The target is a DUF2442 domain-containing protein.

Target sequence: MRRIVTVKVLPGYRLELEFDDGVSGTVDLSEAVGKGVFALWCDPLAFDRVRIGSSGELVWDDRIDLCPDALYLKVTGKTPEDMFPALRDQPTHA

Starting minibinder sequence: GKEVEVKMSIKELLEELREALKSSKYFRAIALFIELVKRMSKSPQIVRVSKNELMIILPSGEELPIDYMNARGTIKEYLKILEKAQ

Structure prediction before any mutation:
């Protein structure tokens, strides 16, 4: 399980992240803005209030918390099935 | 002794799920939530929408999307809905 150790807010709902294994990269979260809990980010000051939680997750105002492993997959391009065997058991045909 | 592998009660699943959510084990929480839904509905479908999202389709046709990134908040919200539907 990965932990985020550094976060830097970039323009356009982007974040520069560094993980506990030294991997770093940029994620673009703009597509999520306004959807469900991400309605919080419609306030432009809200996005800037990101912090790293005690488990290495990203947190906004105790309302949004983002999975560091999911963000790691976004940064690295790895597939979730190769890293998380529980997802391999899903009977899917999309 | 043998545990978990036989079959967990809904109460035990909820306890494990709440613990996984508390400890930031997001993908374990997703797996536990899928099992809970399978206990509460007949033959739900699980579809991978993208590499970052899956969808649970209930027999009613209701869709429960789960983006891995915010899975903790999403599952907590779905649990509130299920509690009210009792």
């Amino acid at each position: 399980m990965r932990r985020i150790v550094t976060v830097k807010v970039l323009p356009g709902y982007r974040l520069e992240l560094e993980f506990d294994d030294g991997v770093s990269g940029t994620v673009d979260l703009s597509e999520a803005v306004g959807k469900g809990v991400f309605a919080l980010w419609c306030d432009p000051l809200a996005f800037d209030r990101v912090r790293i939680g005690s488990s290495g997750e990203l947190v906004w105002d105790d309302r949004i918390d983002l999975c560091p492993d999911a963000l790691y997959l976004k940064v690295t391009g790895k597939t979730p099935e190769d890293m998380f065997p529980a997802l391999r058991d899903q009977p899917t045909h999309a | 002794g043998k545990e978990v592998e036989v079959k967990m009660s809904i109460k035990e699943l909820l306890e494990e799920l709440r613990e996984a959510l508390k400890s930031s084990k997001y993908f374990r929480a997703i797996a536990l939530f899928i099992e809970l839904v399978k206990r509460m509905s007949k033959s739900p479908q699980i579809v991978r929408v993208s590499k970052n999202e899956l969808m649970i389709i209930l027999p009613s046709g209701e869709e429960l999307p789960i983006d891995y990134m915010n899975a903790r908040g999403t599952i907590k919200e779905y649990l509130k809905i299920l509690e009210k539907a009792q």

All structures and binding outcomes described here are computational predictions, and none has been measured.

In the first round, the binder substitution R72→N is predicted to diminish binding. R72, in the third helix, forms a salt bridge with target D65. Asparagine is shorter and neutral, so it probably cannot replace that pairing, although the variant has no reliable model to show this. The starting design is retained.

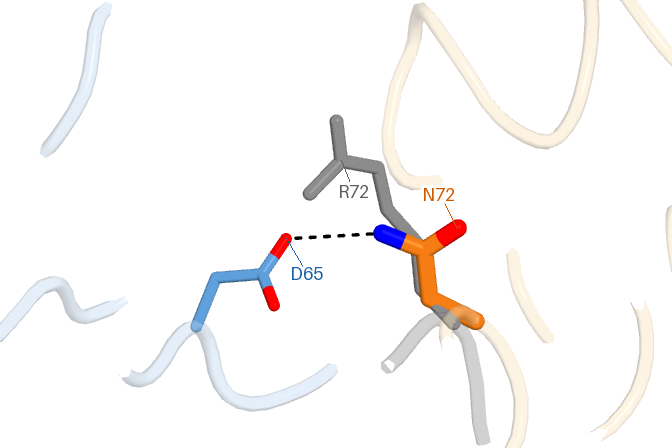
Binder R72→N beside target D65, with the old side chain in gray, the new one in orange and the target in blue. Throughout, dashed lines are the polar contacts of just the one model drawn; a bond that most other predictions lack is treated as absent in the text.

With I46→R, in the binder's first strand, computed binding goes down. I46 rests against target Q90, whereas the arginine variant cannot be placed with confidence. A compact, β-branched side chain may suit this strand position better than a long, charged one, and isoleucine stays.

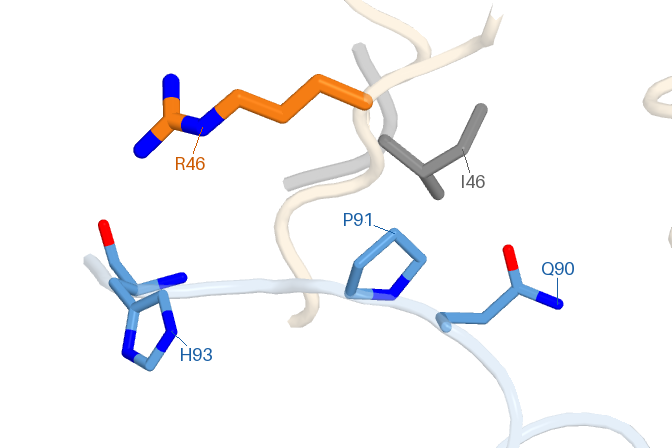
Binder I46→R, laid onto the earlier design's pose, with target Q90, P91 and H93.

The binder pair S24→G/V47→Y gives a large predicted gain. Loop residue S24 only grazes target M1, S55 and E57, and glycine keeps a marginal contact with M1. In the first strand, V47 scarcely reaches target T92, but tyrosine lies against P91 and H93. Neighboring binder R48 also gains packing with target L87 and Q90 and a hydrogen bond to the Q90 backbone. An aromatic ring is a plausible partner for proline and histidine, while glycine may ease the loop's conformation, but their contributions are not separated. Both are carried forward.

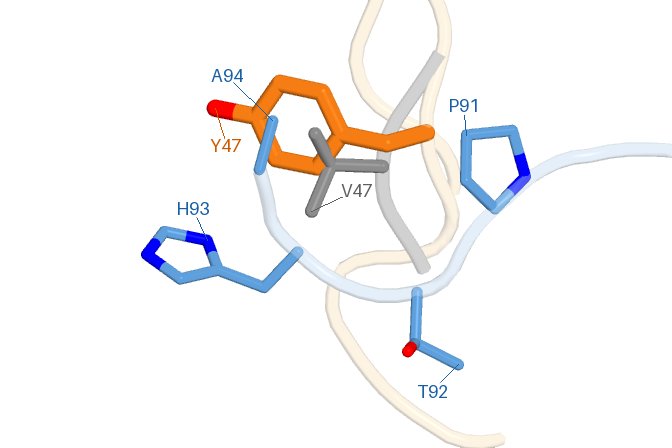
Binder V47→Y with target P91, T92, H93 and A94.

Adding S23→N/K25→E to this binder is predicted to boost binding. In the first helix, a faint contact between S23 and target S55 becomes a backbone hydrogen bond with N23. Binder loop residue 25 packs against target M1 as either lysine or glutamate. The new hydrogen bond may help, as may the charge reversal near the target's basic amino terminus, though neither is tested alone. This variant becomes the best design so far.

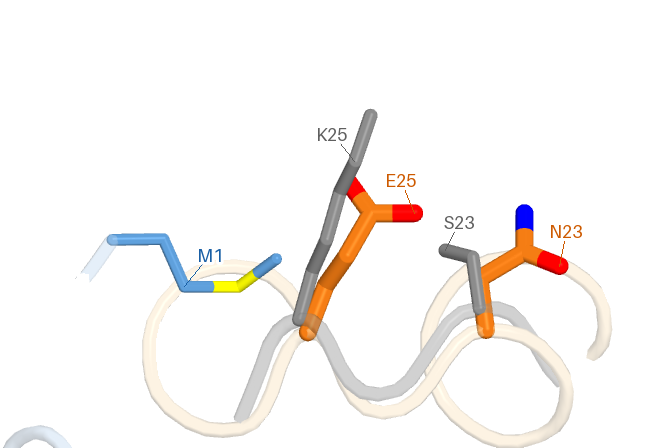
Binder S23→N/K25→E with target M1.

Computed binding goes up with A31→L, in the binder's second helix. Alanine hardly reaches target A86, while leucine packs against both A86 and L87. Elsewhere, binder F27 gains contact with target P80, binder L54 loses target Q90, and binder Y68 loses target L87. Better coverage of a nonpolar patch appears to outweigh these losses, and L31 joins N23, G24, E25 and Y47 in the best design so far.

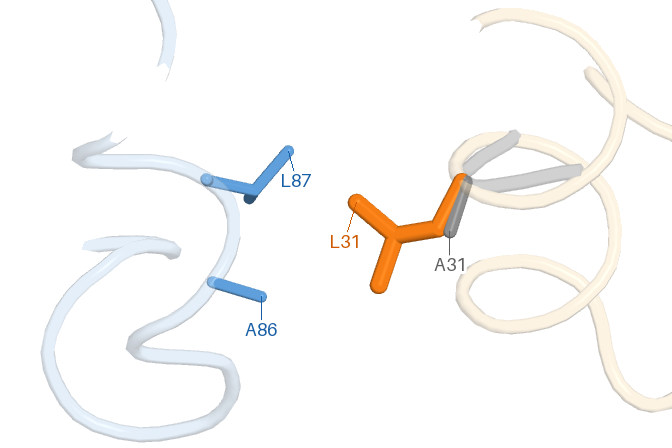
Binder A31→L with target A86 and L87.

The binder loop substitution Y68→V is predicted to destabilize the complex severely. Y68 lies against target P80, and no dependable arrangement emerges with valine. The size of the loss suggests that the shape and reach of tyrosine matter more than its modest contact implies, and that hydrophobicity alone is insufficient. Y68 is kept.

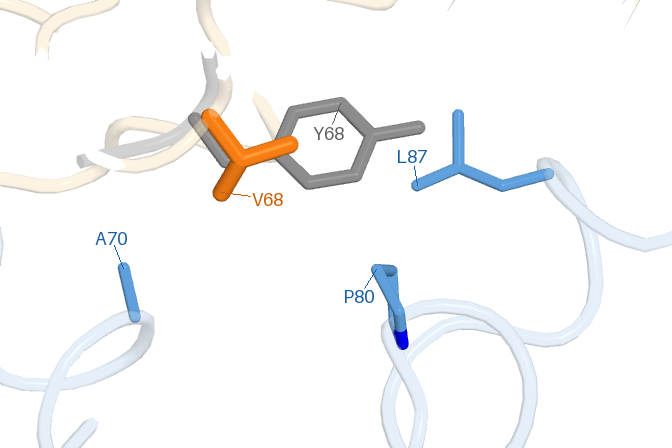
Binder Y68→V with target A70, P80 and L87.

For the binder pair F27→Y/M69→T, computed binding goes down sharply. In the second helix, F27 contacts target C67, D69, P80, F84 and L87, and tyrosine exchanges P80 for A70. At loop position 69, threonine preserves packing with target L66 and the backbone hydrogen bond to C67, but trades L29 and L71 for A70. Other contacts shift in both directions: binder R48, for example, loses its hydrogen bond to the backbone of target L87 and gains one with H93. A hydroxyl in largely nonpolar surroundings, the loss of methionine's reach, or both could be responsible. Neither substitution is kept.

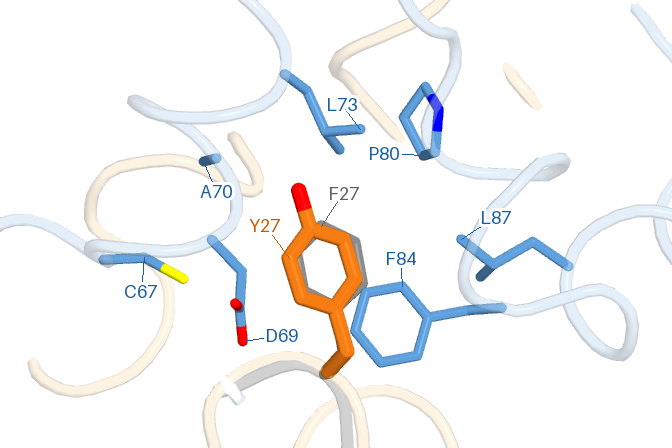
Binder F27→Y with target C67, D69, A70, L73, P80, F84 and L87.

Changing adjacent binder loop residues, Y68→T/M69→S, brings a large predicted loss. The original side chains cover target P80 and the leucines L29, L66 and L71, respectively. Small polar replacements would probably leave these surfaces poorly covered, but the variant's placement is uncertain. It is set aside.

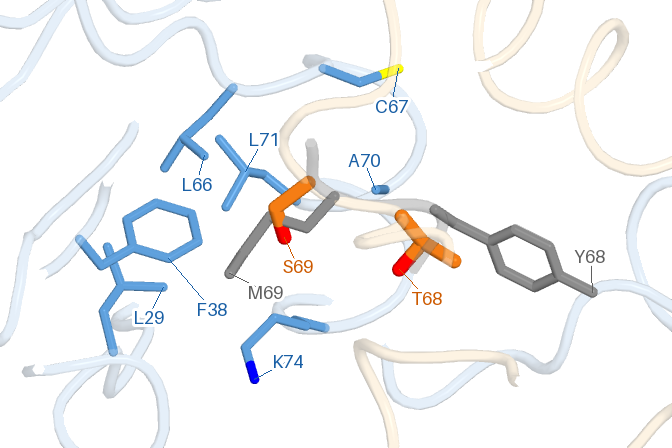
Binder Y68→T/M69→S with target L29, F38, L66, C67, A70, L71 and K74.

On its own, binder F27→D is predicted to diminish binding greatly. It removes the ring that sits among target C67, D69, P80, F84 and L87, and leaves no trustworthy model of the complex. A carboxylate here would likely be costly to bury and be repelled by target D69. Phenylalanine remains.

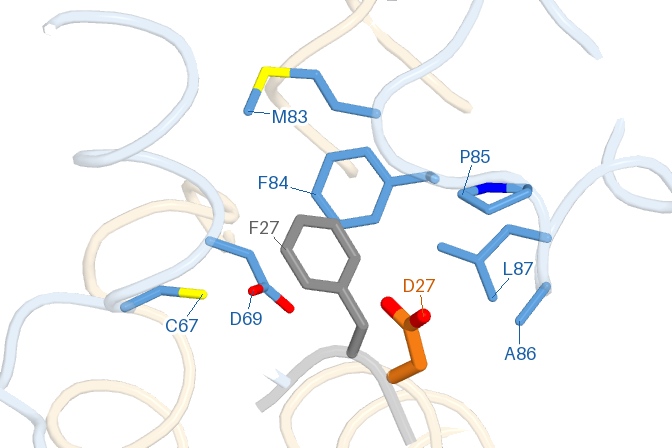
Binder F27→D with target C67, D69, F84, L87 and nearby residues.

The next round combines G24→E/Y68→K in the binder, and computed binding goes down steeply. G24 only brushes target M1 and S55, while Y68 meets P80; the new side chains cannot be located reliably. Losing tyrosine may suffice to explain the result, as the valine variant suggests, but glutamate could also restrict the loop. The pair is discarded.

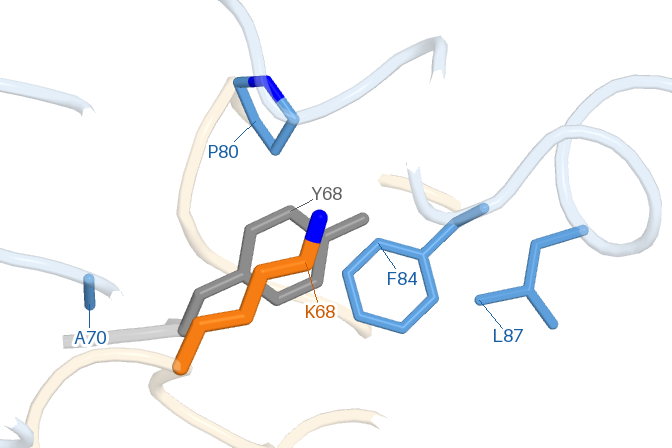
Binder Y68→K with target A70, P80, F84 and L87.

Together, binder Y68→I/R72→G are predicted to destabilize the complex greatly. In the best design so far, R72 forms salt bridges with target E57 as well as D65, and Y68 covers target P80. The variant's geometry is unresolved, but it lacks both the charge and the ring, and glycine may also weaken the third helix. Neither change is adopted.

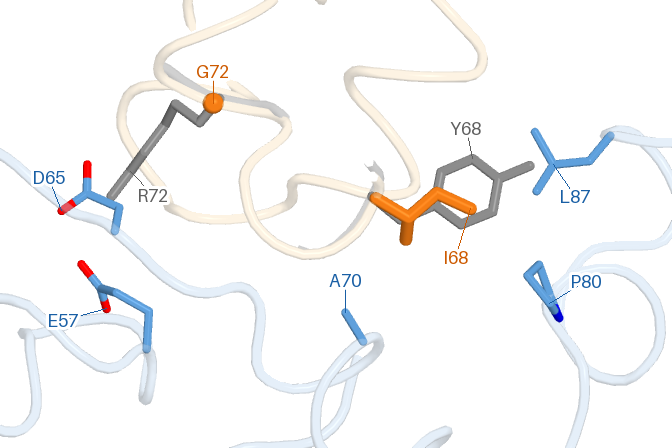
Binder Y68→I/R72→G with target E57, D65, A70, P80 and L87.

A large predicted loss follows F27→I/R48→K in the binder. Of the target residues around F27, isoleucine reaches only F84. Lysine preserves the salt bridge from position 48 to target E81, but loses arginine's packing and its hydrogen bonds with the backbone of L87, Q90 and P91. The hydrogen bond from binder N52 to target K74 also disappears. Conserving hydrophobicity and charge thus seems insufficient when both shapes change, and the pair is dropped.

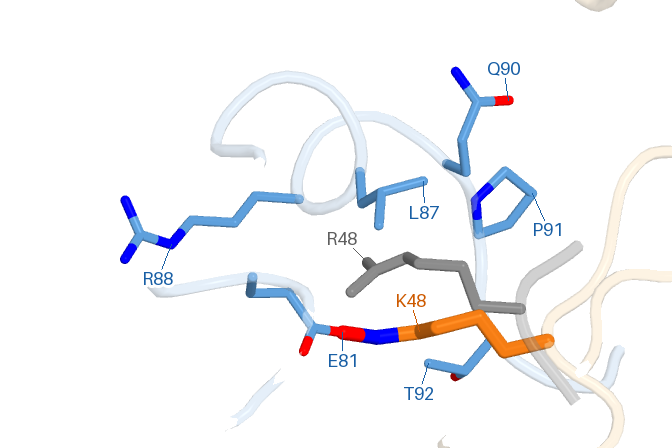
Binder R48→K with target E81, L87, R88, Q90, P91 and T92.

With binder Y26→H/I46→N, computed binding goes far down. Y26, in the second helix, lies against target E57, L66, C67 and P68 and hydrogen-bonds to D65, while I46 meets target Q90. No firm model shows the replacements, but histidine may be too short to do both of tyrosine's jobs, and asparagine offers less nonpolar surface than isoleucine. The earlier residues stay.

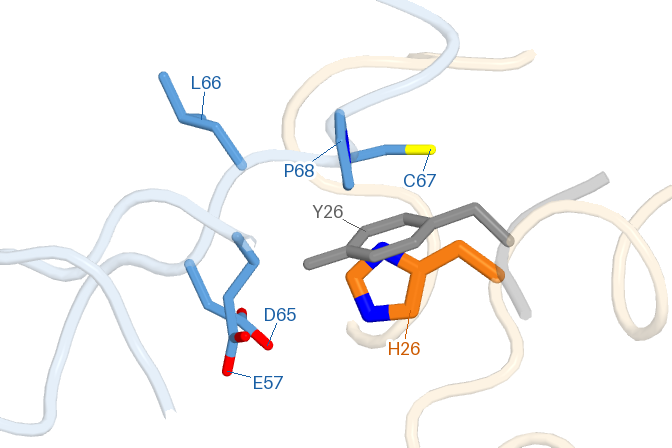
Binder Y26→H with target E57, D65, L66, C67 and P68.

The binder substitutions Y26→D/F27→L are predicted to diminish binding severely. They remove the neighboring rings that cover the target from D65 to D69, and the resulting contacts cannot be assigned with confidence. Aspartate would plausibly be repelled by target E57 and D65, and leucine may fill the space beside F84 less fully. This variant is also set aside.

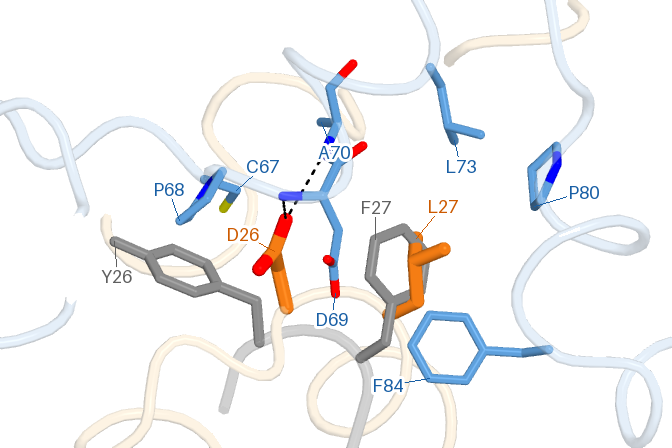
Binder Y26→D/F27→L with target C67, P68, D69, A70, L73, P80 and F84.

Introducing E25→I/Y68→W into the binder's loops produces a large predicted loss. E25 contacts target M1 and Y68 contacts P80, but where their replacements sit is unclear. Tryptophan keeps an aromatic surface yet may be too bulky, although the simultaneous loss of glutamate prevents a firm attribution. Both changes are rejected.

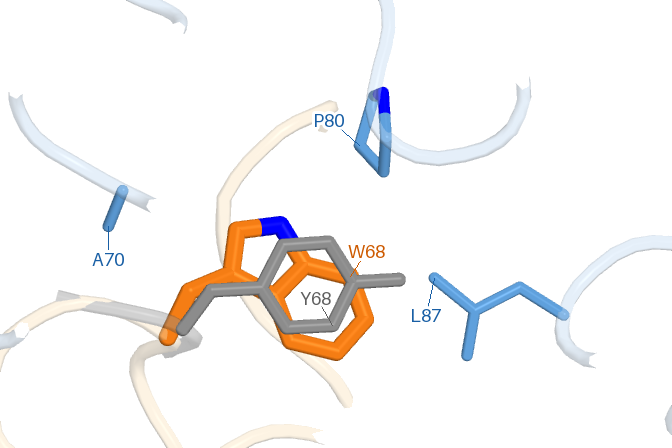
Binder Y68→W with target A70, P80 and L87.

Binder I46→Q/R72→Y is predicted to destabilize the complex strongly. Tyrosine cannot reproduce the salt bridges to target E57 and D65, and glutamine makes the side chain facing target Q90 polar. Without a reliable structure these explanations remain inferences, though they agree with the single substitutions at both positions. I46 and R72 are retained.

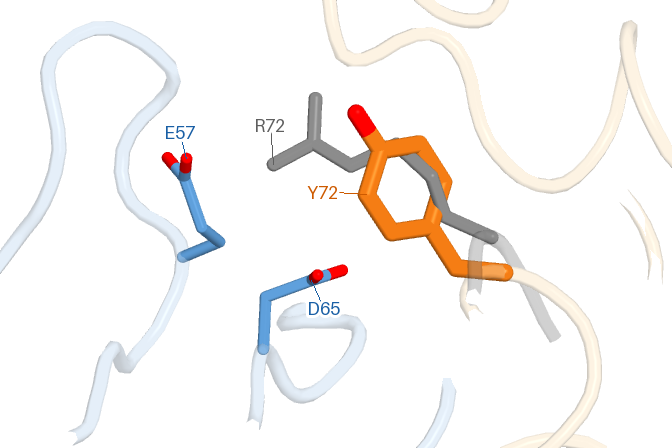
Binder R72→Y, laid onto the earlier design's pose, with target E57 and D65.

For binder R48→K/M69→S, computed binding goes down by a wide margin. Here lysine keeps the salt bridge to target E81 and the hydrogen bonds to the target backbone, but no longer packs against E81 or L87. Serine keeps the backbone hydrogen bond with target C67 while losing L29, L66 and L71. Binder F27 also parts from target P80, and binder N52 from target K74. Because the polar contacts at both substituted positions survive, lost packing is the likelier cause, though it cannot be assigned to either alone. The pair is not carried forward.

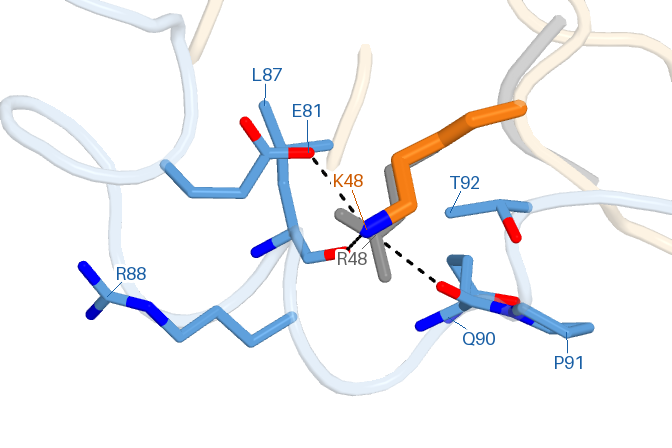
Binder R48→K with target E81, L87, R88, Q90, P91 and T92.

The best design overall carries S23→N/S24→G/K25→E/A31→L/V47→Y and shows a large predicted gain over the start.

Final minibinder sequence: GKEVEVKMSIKELLEELREALKNGEYFRAILLFIELVKRMSKSPQIYRVSKNELMIILPSGEELPIDYMNARGTIKEYLKILEKAQ

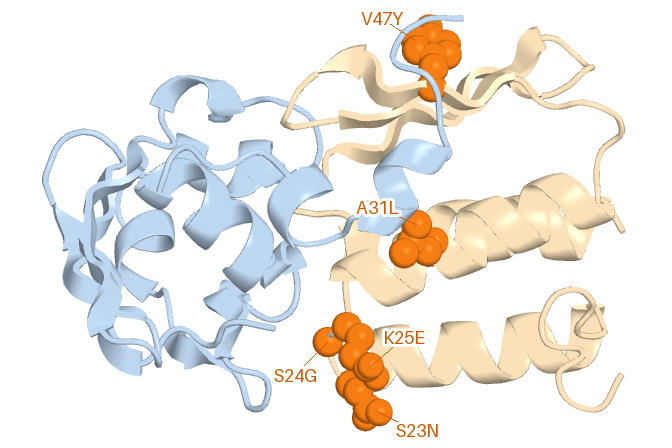
The whole final complex, with the target in pale blue, the binder in pale orange and the side chains that differ from the start as orange spheres.

Against this target, the predictions favor a closely fitted aromatic and nonpolar center. Binder Y26 covers target L66 to P68 and hydrogen-bonds to D65, while binder F27 sets a plain phenyl ring among target P80, F84 and L87. Binder M69 supplies a long nonpolar side chain for target L29, L66 and L71, together with a backbone hydrogen bond to C67. Around this center, the favored binder has tyrosine at 68 against target P80, leucine at 31 against A86 and L87, isoleucine at 46 against Q90, and tyrosine at 47 against P91 and H93.

The predictions also favor arginines facing the target's acidic residues: binder R72 for E57 and D65, and binder R48 for E81 and the nearby backbone. Support for binder N23, G24, E25, Y26, Y47, R48 and M69 comes from paired substitutions and modelled contacts, so their individual weights are less certain. The changes to avoid are shrinking the central side chains or making them more polar, placing acids opposite the target's acids, removing the charge at binder position 72, and assuming that a chemically similar residue will preserve the fit.